# Substitutions in a nanobody directed at NosL

The target is the nitrous oxide reductase accessory protein NosL, from the FCB group.

Target sequence: MRQGCCIAAALAGFLMISCAEPEALDVVAVDVDPAASCALDGMLLAVHDGPKAQLLRADGSRGTFCDTKEIFEELLDPIRRRRVVGIWMQALDAHGWAAHADGWAPADSLLLVVGSSRMGAMGPTLAPFVDRLHAQEFIRDYGGRILQFTDVDQKLLEQLQHQGMAHLD

Starting nanobody, numbered sequentially along the chain: QVQLQESGGGLVQPGGSLRLSCAASGSTLSIYIVGWYRQVPGKERELVATISSSGTTYFADSARGRFTISRGNAKNTVYLQMNNLKPEDTAVYYCWSFRLGGGLSDTWGQGTQVTVSS

The two are predicted to dock like this:
């Protein structure tokens, strides 16, 4: 199905052709319906604790991920990454670990705690914080170390996939 | 390795403005998340604002709408513009930066006093 339609109107002896202009994307996070399914696994957001992630693609579609680490399957794929125009994660500064629909912050402004004992929906995970001091409090309770969003690479994700055996040092 | 030096604090009347500067030496700030924290004596430091390496900004609720944060690339400096200052903004303001490293990888400046007089 091709997008974009042109409406031809011939009135008063003058042919006018107009095309429907695509709506400008509003690049902001949206609170997600708790009944929504997560992109990679079909799991319901409301069922699974731990911080979530979302992205917006250039075509206006959104992805929602039940575990922050899952968003990187798309973000580290060069072909799919080029179409992503917005990336957010739920910051834990104001919320606990329980499932919730809000709390979204731009991913590149976040500090991520890796290697903690707290488990996301898919096991070992990335715990996002805006405030360094909140991240430090979390680390005192659960362990781990701080990374920037931009420091996440395939090696880190492989270590997380292997269930924390790497200890991320 | 990076050292941070804050400046621009001082005494100001309510409703006034100040611009704080965080100048870095020893490394470039362009690859760092940089932020401003503030501390009232006897209390924990609290986040005011951050700017990511890509330029994305974040503001605590108390600062949003009144403060802006920016980078001066040529001067290796991050600025906090504080407008419509209130007595509750009185604090020591610290510049902070973070970059990935093998251990603890963040740096704090020595702080600059901001006083909003009643």
């Amino acid at each position: 199905m091709r997008q974009g339609c042109c409406i031809a109107a011939a009135l008063a002896g003058f042919l006018m052709i107009s095309c429907a202009e695509p709506e400008a994307l509003d690049v902001v996070a949206v609170d997600v319906d708790p009944a929504a399914s997560c992109a990679l696994d079909g799991m319901l957001l409301a069922v699974h604790d731990g911080p979530k992630a979302q992205l917006l693609r250039a075509d206006g579609s959104r992805g929602t991920f039940c575990d922050t680490k899952e968003i990187f399957e798309e973000l580290l794929d060069p072909i799919r990454r080029r179409r992503v125009v917005g990336i957010w994660m739920q910051a834990l500064d104001a919320h606990g670990w329980a499932a919730h629909a809000d709390g979204w912050a731009p991913a590149d402004s976040l500090l991520l705690v890796v290697g903690s004992s707290r488990m996301g929906a898919m096991g070992p995970t990335l715990a996002p914080f805006v405030d360094r001091l909140h991240a430090q409090e979390f680390i005192r309770d659960y362990g781990g170390r701080i990374l920037q969003f931009t420091d996440v690479d395939q090696k880190l994700l492989e270590q997380l996939q292997h269930q924390g055996m790497a200890h991320l040092d | 390795q990076v050292q941070l030096q804050e400046s621009g604090g001082g005494l100001v009347q309510p409703g006034g403005s100040l611009r704080l500067s965080c100048a870095a030496s020893g490394s470039t700030l362009s690859i760092y998340i940089v932020g401003w924290y503030r501390q009232v004596p006897g209390k924990e430091r609290e986040l005011v604002a951050t700017i990511s390496s890509s330029g994305t900004t974040y503001f605590a609720d108390s600062a949003r709408g009144r403060f802006t944060i920016s980078r001066g690339n040529a001067k290796n400096t991050v600025y906090l513009q504080m407008n419509n200052l209130k007595p509750e903004d009185t604090a020591v303001y610290y510049c902070w930066s973070f970059r990935l490293g093998g251990g603890l990888s963040d740096t704090w400046g020595q702080g600059t006093q901001v006083t909003v007089s009643s």

Every structure and outcome here is a model's prediction, and none has been tested experimentally.

## S52→K and F98→W

The binder's S52, in CDR2, grazes the target's D108 and S109, while F98, in CDR3, nestles against the target's L111, I146, L147 and Q148. Is binding predicted to improve with S52→K and F98→W?

No, it is far worse. The model cannot place this candidate reliably, so the start remains the running best. Either larger side chain could crowd the interface.

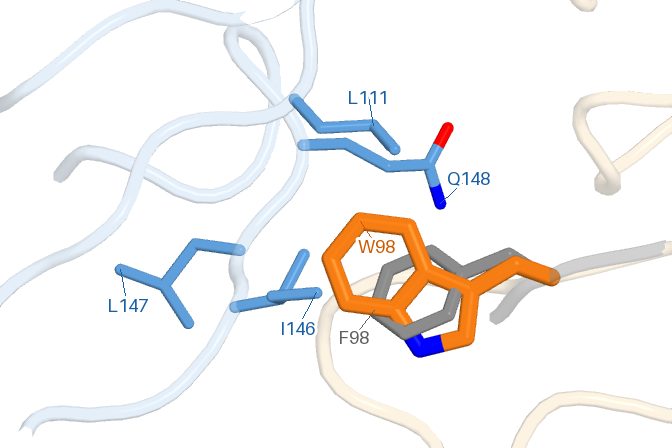
F98→W, overlaid on the earlier pose near L111 and I146–Q148, with the old side chain gray, the new orange and target residues blue. Dashes in these pictures mark polar contacts in a single prediction; the text goes by what most predictions agree on, which may be fewer bonds.

## F98→I and D106→Q

Besides F98's largely hydrophobic contacts, CDR3 has a salt bridge from D106 to the target's R132. Are F98→I and D106→Q a gain or a loss for predicted binding?

Seemingly a large loss, with no dependable pose. Isoleucine lacks the broad ring and glutamine the charge, and either could be responsible.

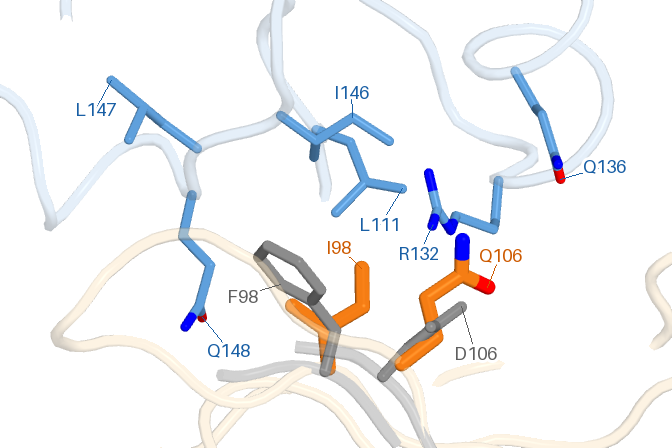
F98→I and D106→Q, overlaid on the earlier pose near the target's L111, R132 and I146–Q148.

## T56→K and L100→N

In CDR2, T56 rests against the target's P106 and hydrogen-bonds to its D108. In CDR3, L100 lies against the target's L147 and D151. Are T56→K and L100→N neutral for modelled binding?

No, they are highly beneficial, and both carry forward. K56 keeps only the P106 contact, N100 hydrogen-bonds to D151, and the binder's I33 gains contact with the target's S109. An amide plausibly suits an acidic neighbor better than leucine does, though this pair cannot apportion credit.

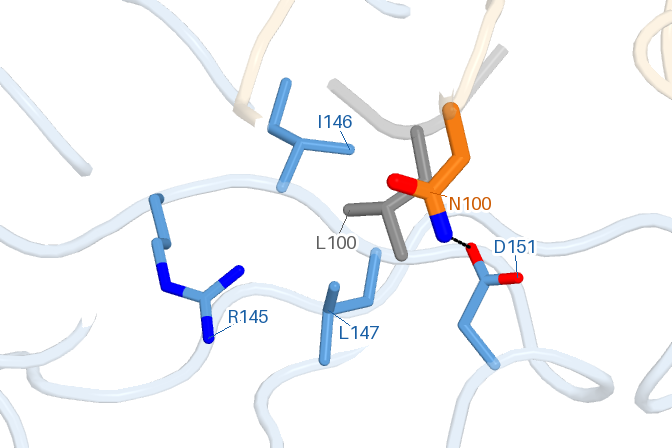
L100→N beside the target's L147 and D151.

## N100→S and L104→K

N100 now bonds to the target's D151, while L104, also in CDR3, has no steady partner. With N100→S and L104→K, is the binder predicted to become less sticky?

Yes, much less, and its placement becomes uncertain. Serine may be too short to replace asparagine, or lysine may disturb the loop.

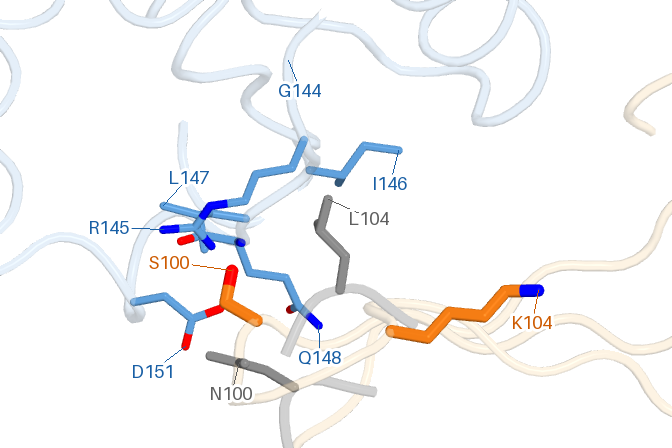
N100→S and L104→K, overlaid on the earlier pose near the target's R145–Q148 and D151.

## F98→W

The binder's F98 sits against the target's L111 and I146–Q148. In what direction, if any, does F98→W alone move predicted binding?

Sharply downward, leaving no reliable pose. Tryptophan is also aromatic, so this patch probably selects for size and shape as well as hydrophobicity.

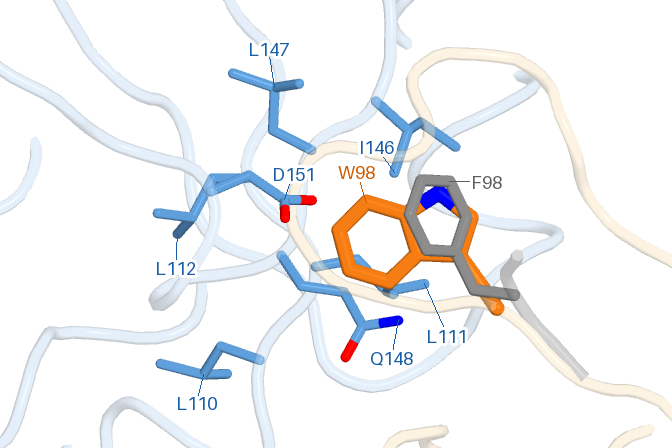
F98→W, overlaid on the earlier pose near the target's L111 and I146–Q148.

## N100→L

The binder's N100 hydrogen-bonds to the target's D151. Does N100→L, with K56 retained, compromise expected binding relative to the running best?

Yes, severely, and the model finds no convincing arrangement. Leucine cannot make that bond, although it does allow a pose in the start, alongside T56. This points to asparagine, rather than lysine, as the source of the earlier gain.

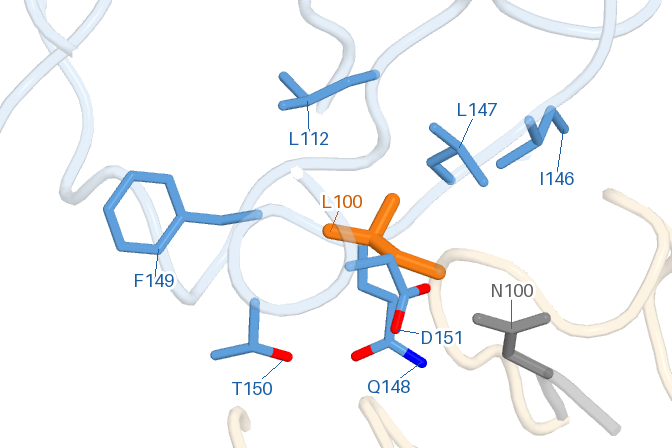
N100→L, overlaid on the earlier pose near the target's L147 and D151.

## Y32→V and K56→T

Y32, in CDR1, only brushes the target's Q148, and the binder's K56 touches the target's P106. Is binding predicted to improve with Y32→V and K56→T?

Yes, it is better, and this candidate becomes the running best. V32 settles against Q148, and T56 recovers its hydrogen bond to the target's D108. Either substitution may contribute.

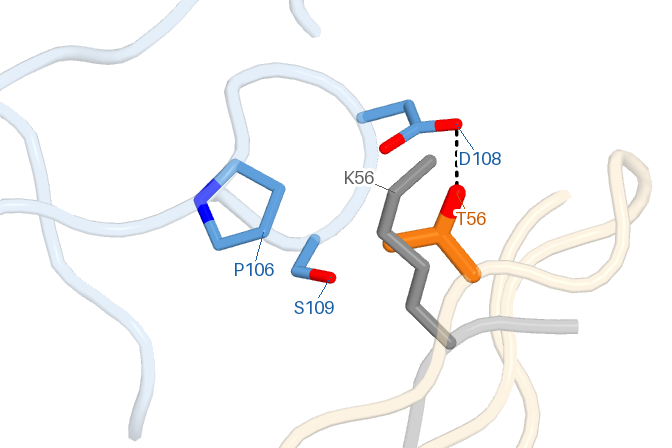
K56→T beside the target's P106, D108 and S109.

## V32→F and I33→S

In CDR1, V32 contacts the target's Q148, and I33 contacts both S109 and Q148. Are V32→F and I33→S a gain or a loss for modelled binding?

Seemingly a heavy loss, with no trustworthy pose. Serine gives up isoleucine's nonpolar bulk, and phenylalanine may fit poorly, but their effects cannot be separated.

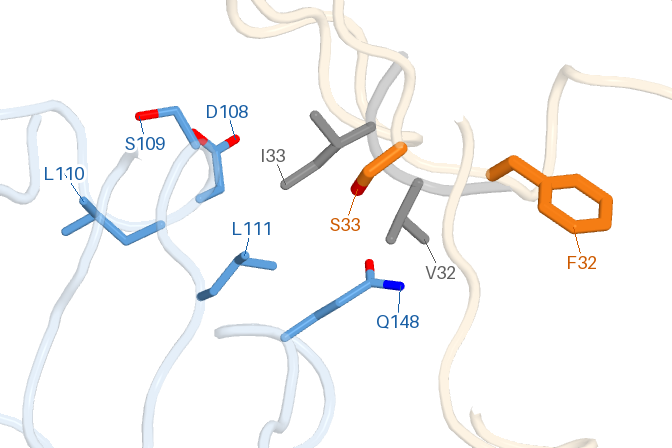
V32→F and I33→S near the target's S109 and Q148.

## Y58→L

Y58, in CDR2, leans on the target's V130. Is Y58→L neutral as far as predicted binding goes?

No, it is highly detrimental, and the binder is no longer placed with confidence. Leucine is hydrophobic too, so tyrosine's reach or flat ring probably matters.

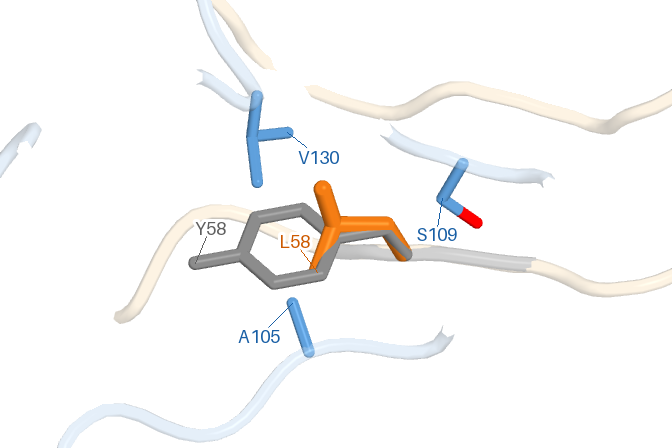
Y58→L, overlaid on the earlier pose near the target's V130.

## I33→T and T56→V

The binder's I33 touches the target's S109 and Q148, while T56 meets the target's P106 and bonds to D108. With I33→T and T56→V, is the binder expected to become less sticky?

Yes, less sticky. T33 hydrogen-bonds to Q148 through side chain and backbone but leaves S109. V56 touches D108, yet has no hydroxyl to bond with it. The new bonds apparently do not repay these losses.

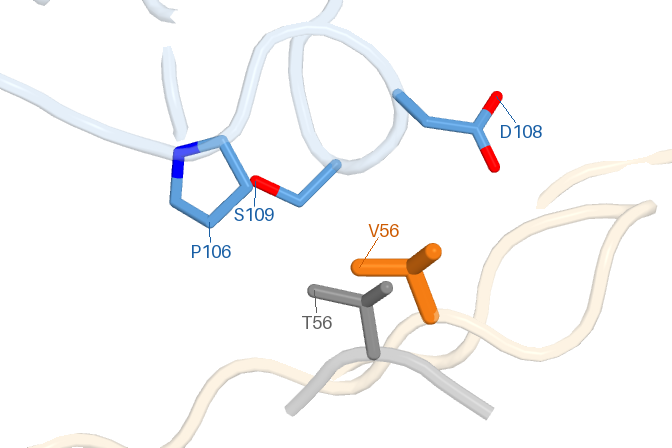
T56→V beside the target's P106 and D108.

## I33→Q and D106→E

The binder's I33 lies against the target's S109 and Q148, and its D106 pairs with the target's R132. Which way, if any, do I33→Q and D106→E move predicted binding?

Steeply downward. E106 keeps the salt bridge, and Q33 forms backbone-involving hydrogen bonds with S109 and Q148, but the binder's S52 loses contact with the target's D108. Losing isoleucine's nonpolar fit may be the cost, though the longer acid could share the blame.

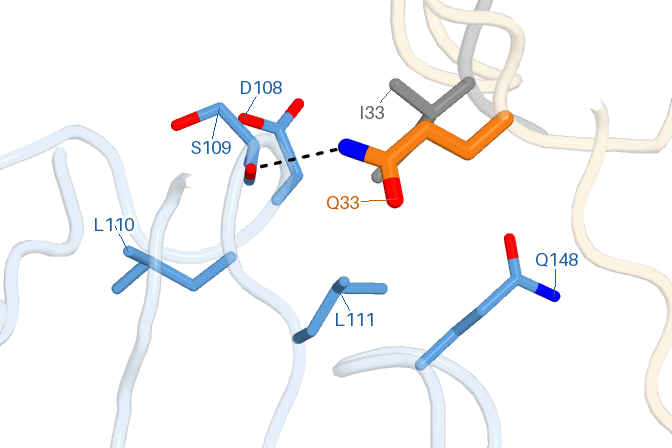
I33→Q beside the target's S109 and Q148.

## V32→N

The binder's V32 rests on the target's Q148. Does V32→N compromise computed binding relative to the running best?

No, it is an improvement, and it carries forward. N32 hardly reaches Q148, so the contacts do not explain the gain.

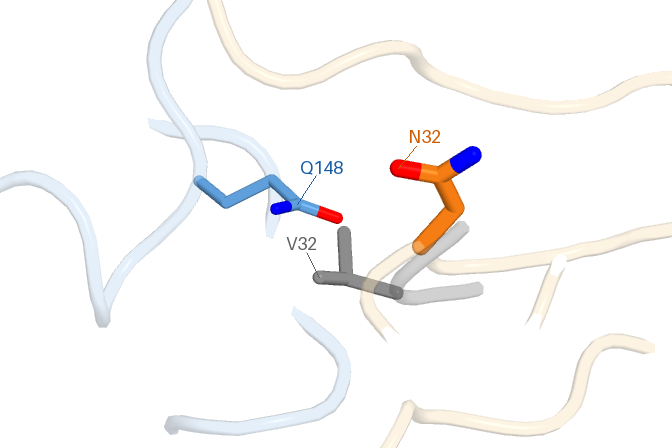
V32→N near the target's Q148.

## T56→R

The binder's T56 touches the target's P106 and hydrogen-bonds to its D108. Is binding predicted to improve with T56→R?

No, it is worse. R56 contacts both residues and makes a backbone hydrogen bond with the target's S109, but forms no salt bridge. The bond to D108 disappears, as does the contact between the binder's I33 and S109. As with lysine, a positive charge seems not to replace threonine's well-placed hydroxyl.

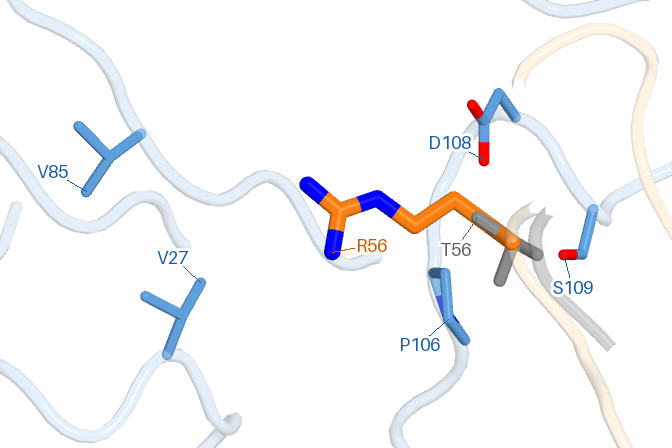
T56→R beside the target's P106, D108 and S109.

## Y58→M and N100→Y

The binder's Y58 lies against the target's V130, and N100 now only skims the target's Q148 and D151. Are Y58→M and N100→Y a gain or a loss for predicted binding?

Seemingly a large loss, without a credible pose. Methionine, like leucine, lacks the ring at 58, and tyrosine may be too bulky at 100.

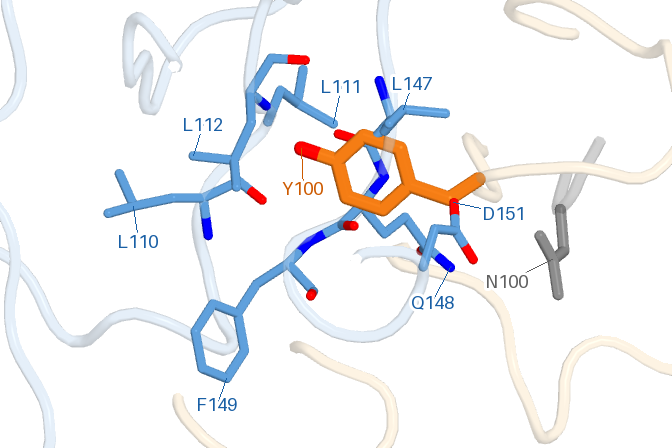
N100→Y, overlaid on the earlier pose near the target's L147, Q148 and D151.

## T56→S and Y58→N

In CDR2, T56 engages the target's P106 and D108, and Y58 its V130. Are T56→S and Y58→N neutral for expected binding?

No, they are strongly detrimental, and the pose is unresolved. Serine keeps a hydroxyl, so the missing ring is the likelier cause, though this pair does not prove it.

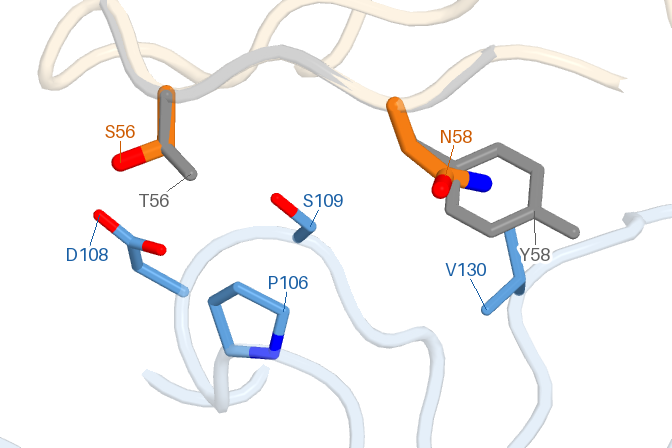
T56→S and Y58→N, overlaid on the earlier pose near the target's P106, D108 and V130.

## The resulting design

The overall best differs from the start by Y32→N and L100→N. It has a confidently modelled interface and is predicted to bind far better.

Final sequence: QVQLQESGGGLVQPGGSLRLSCAASGSTLSINIVGWYRQVPGKERELVATISSSGTTYFADSARGRFTISRGNAKNTVYLQMNNLKPEDTAVYYCWSFRNGGGLSDTWGQGTQVTVSS

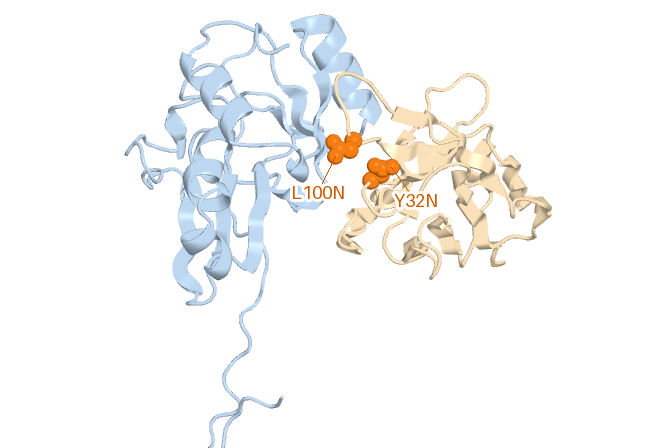
The final complex, with the target pale blue, the binder pale orange and the changed side chains as orange spheres.

## What NosL wants from a binder

The predictions favor phenylalanine at binder position 98, against the target's L111 and I146–Q148, and tyrosine at 58, against its V130. They favor threonine at 56, joining the binder's S52 and S54 in hydrogen bonds to the target's D108. Isoleucine at 33 and aspartate at 106, which pairs with the target's R132, also look worth keeping, although each is only tested alongside another substitution. Asparagine is preferred at 32 and 100, though neither keeps a firm contact in the final model.

The binder's Y37, L47, W96 and W108 cover the target's L111 and V130–L133, but are never varied.

The predictions argue against tryptophan at 98, losing the ring at 58, long basic side chains at 56 and leucine at 100. Extra hydrogen bonds at 33 do not appear to make up for lost nonpolar contact.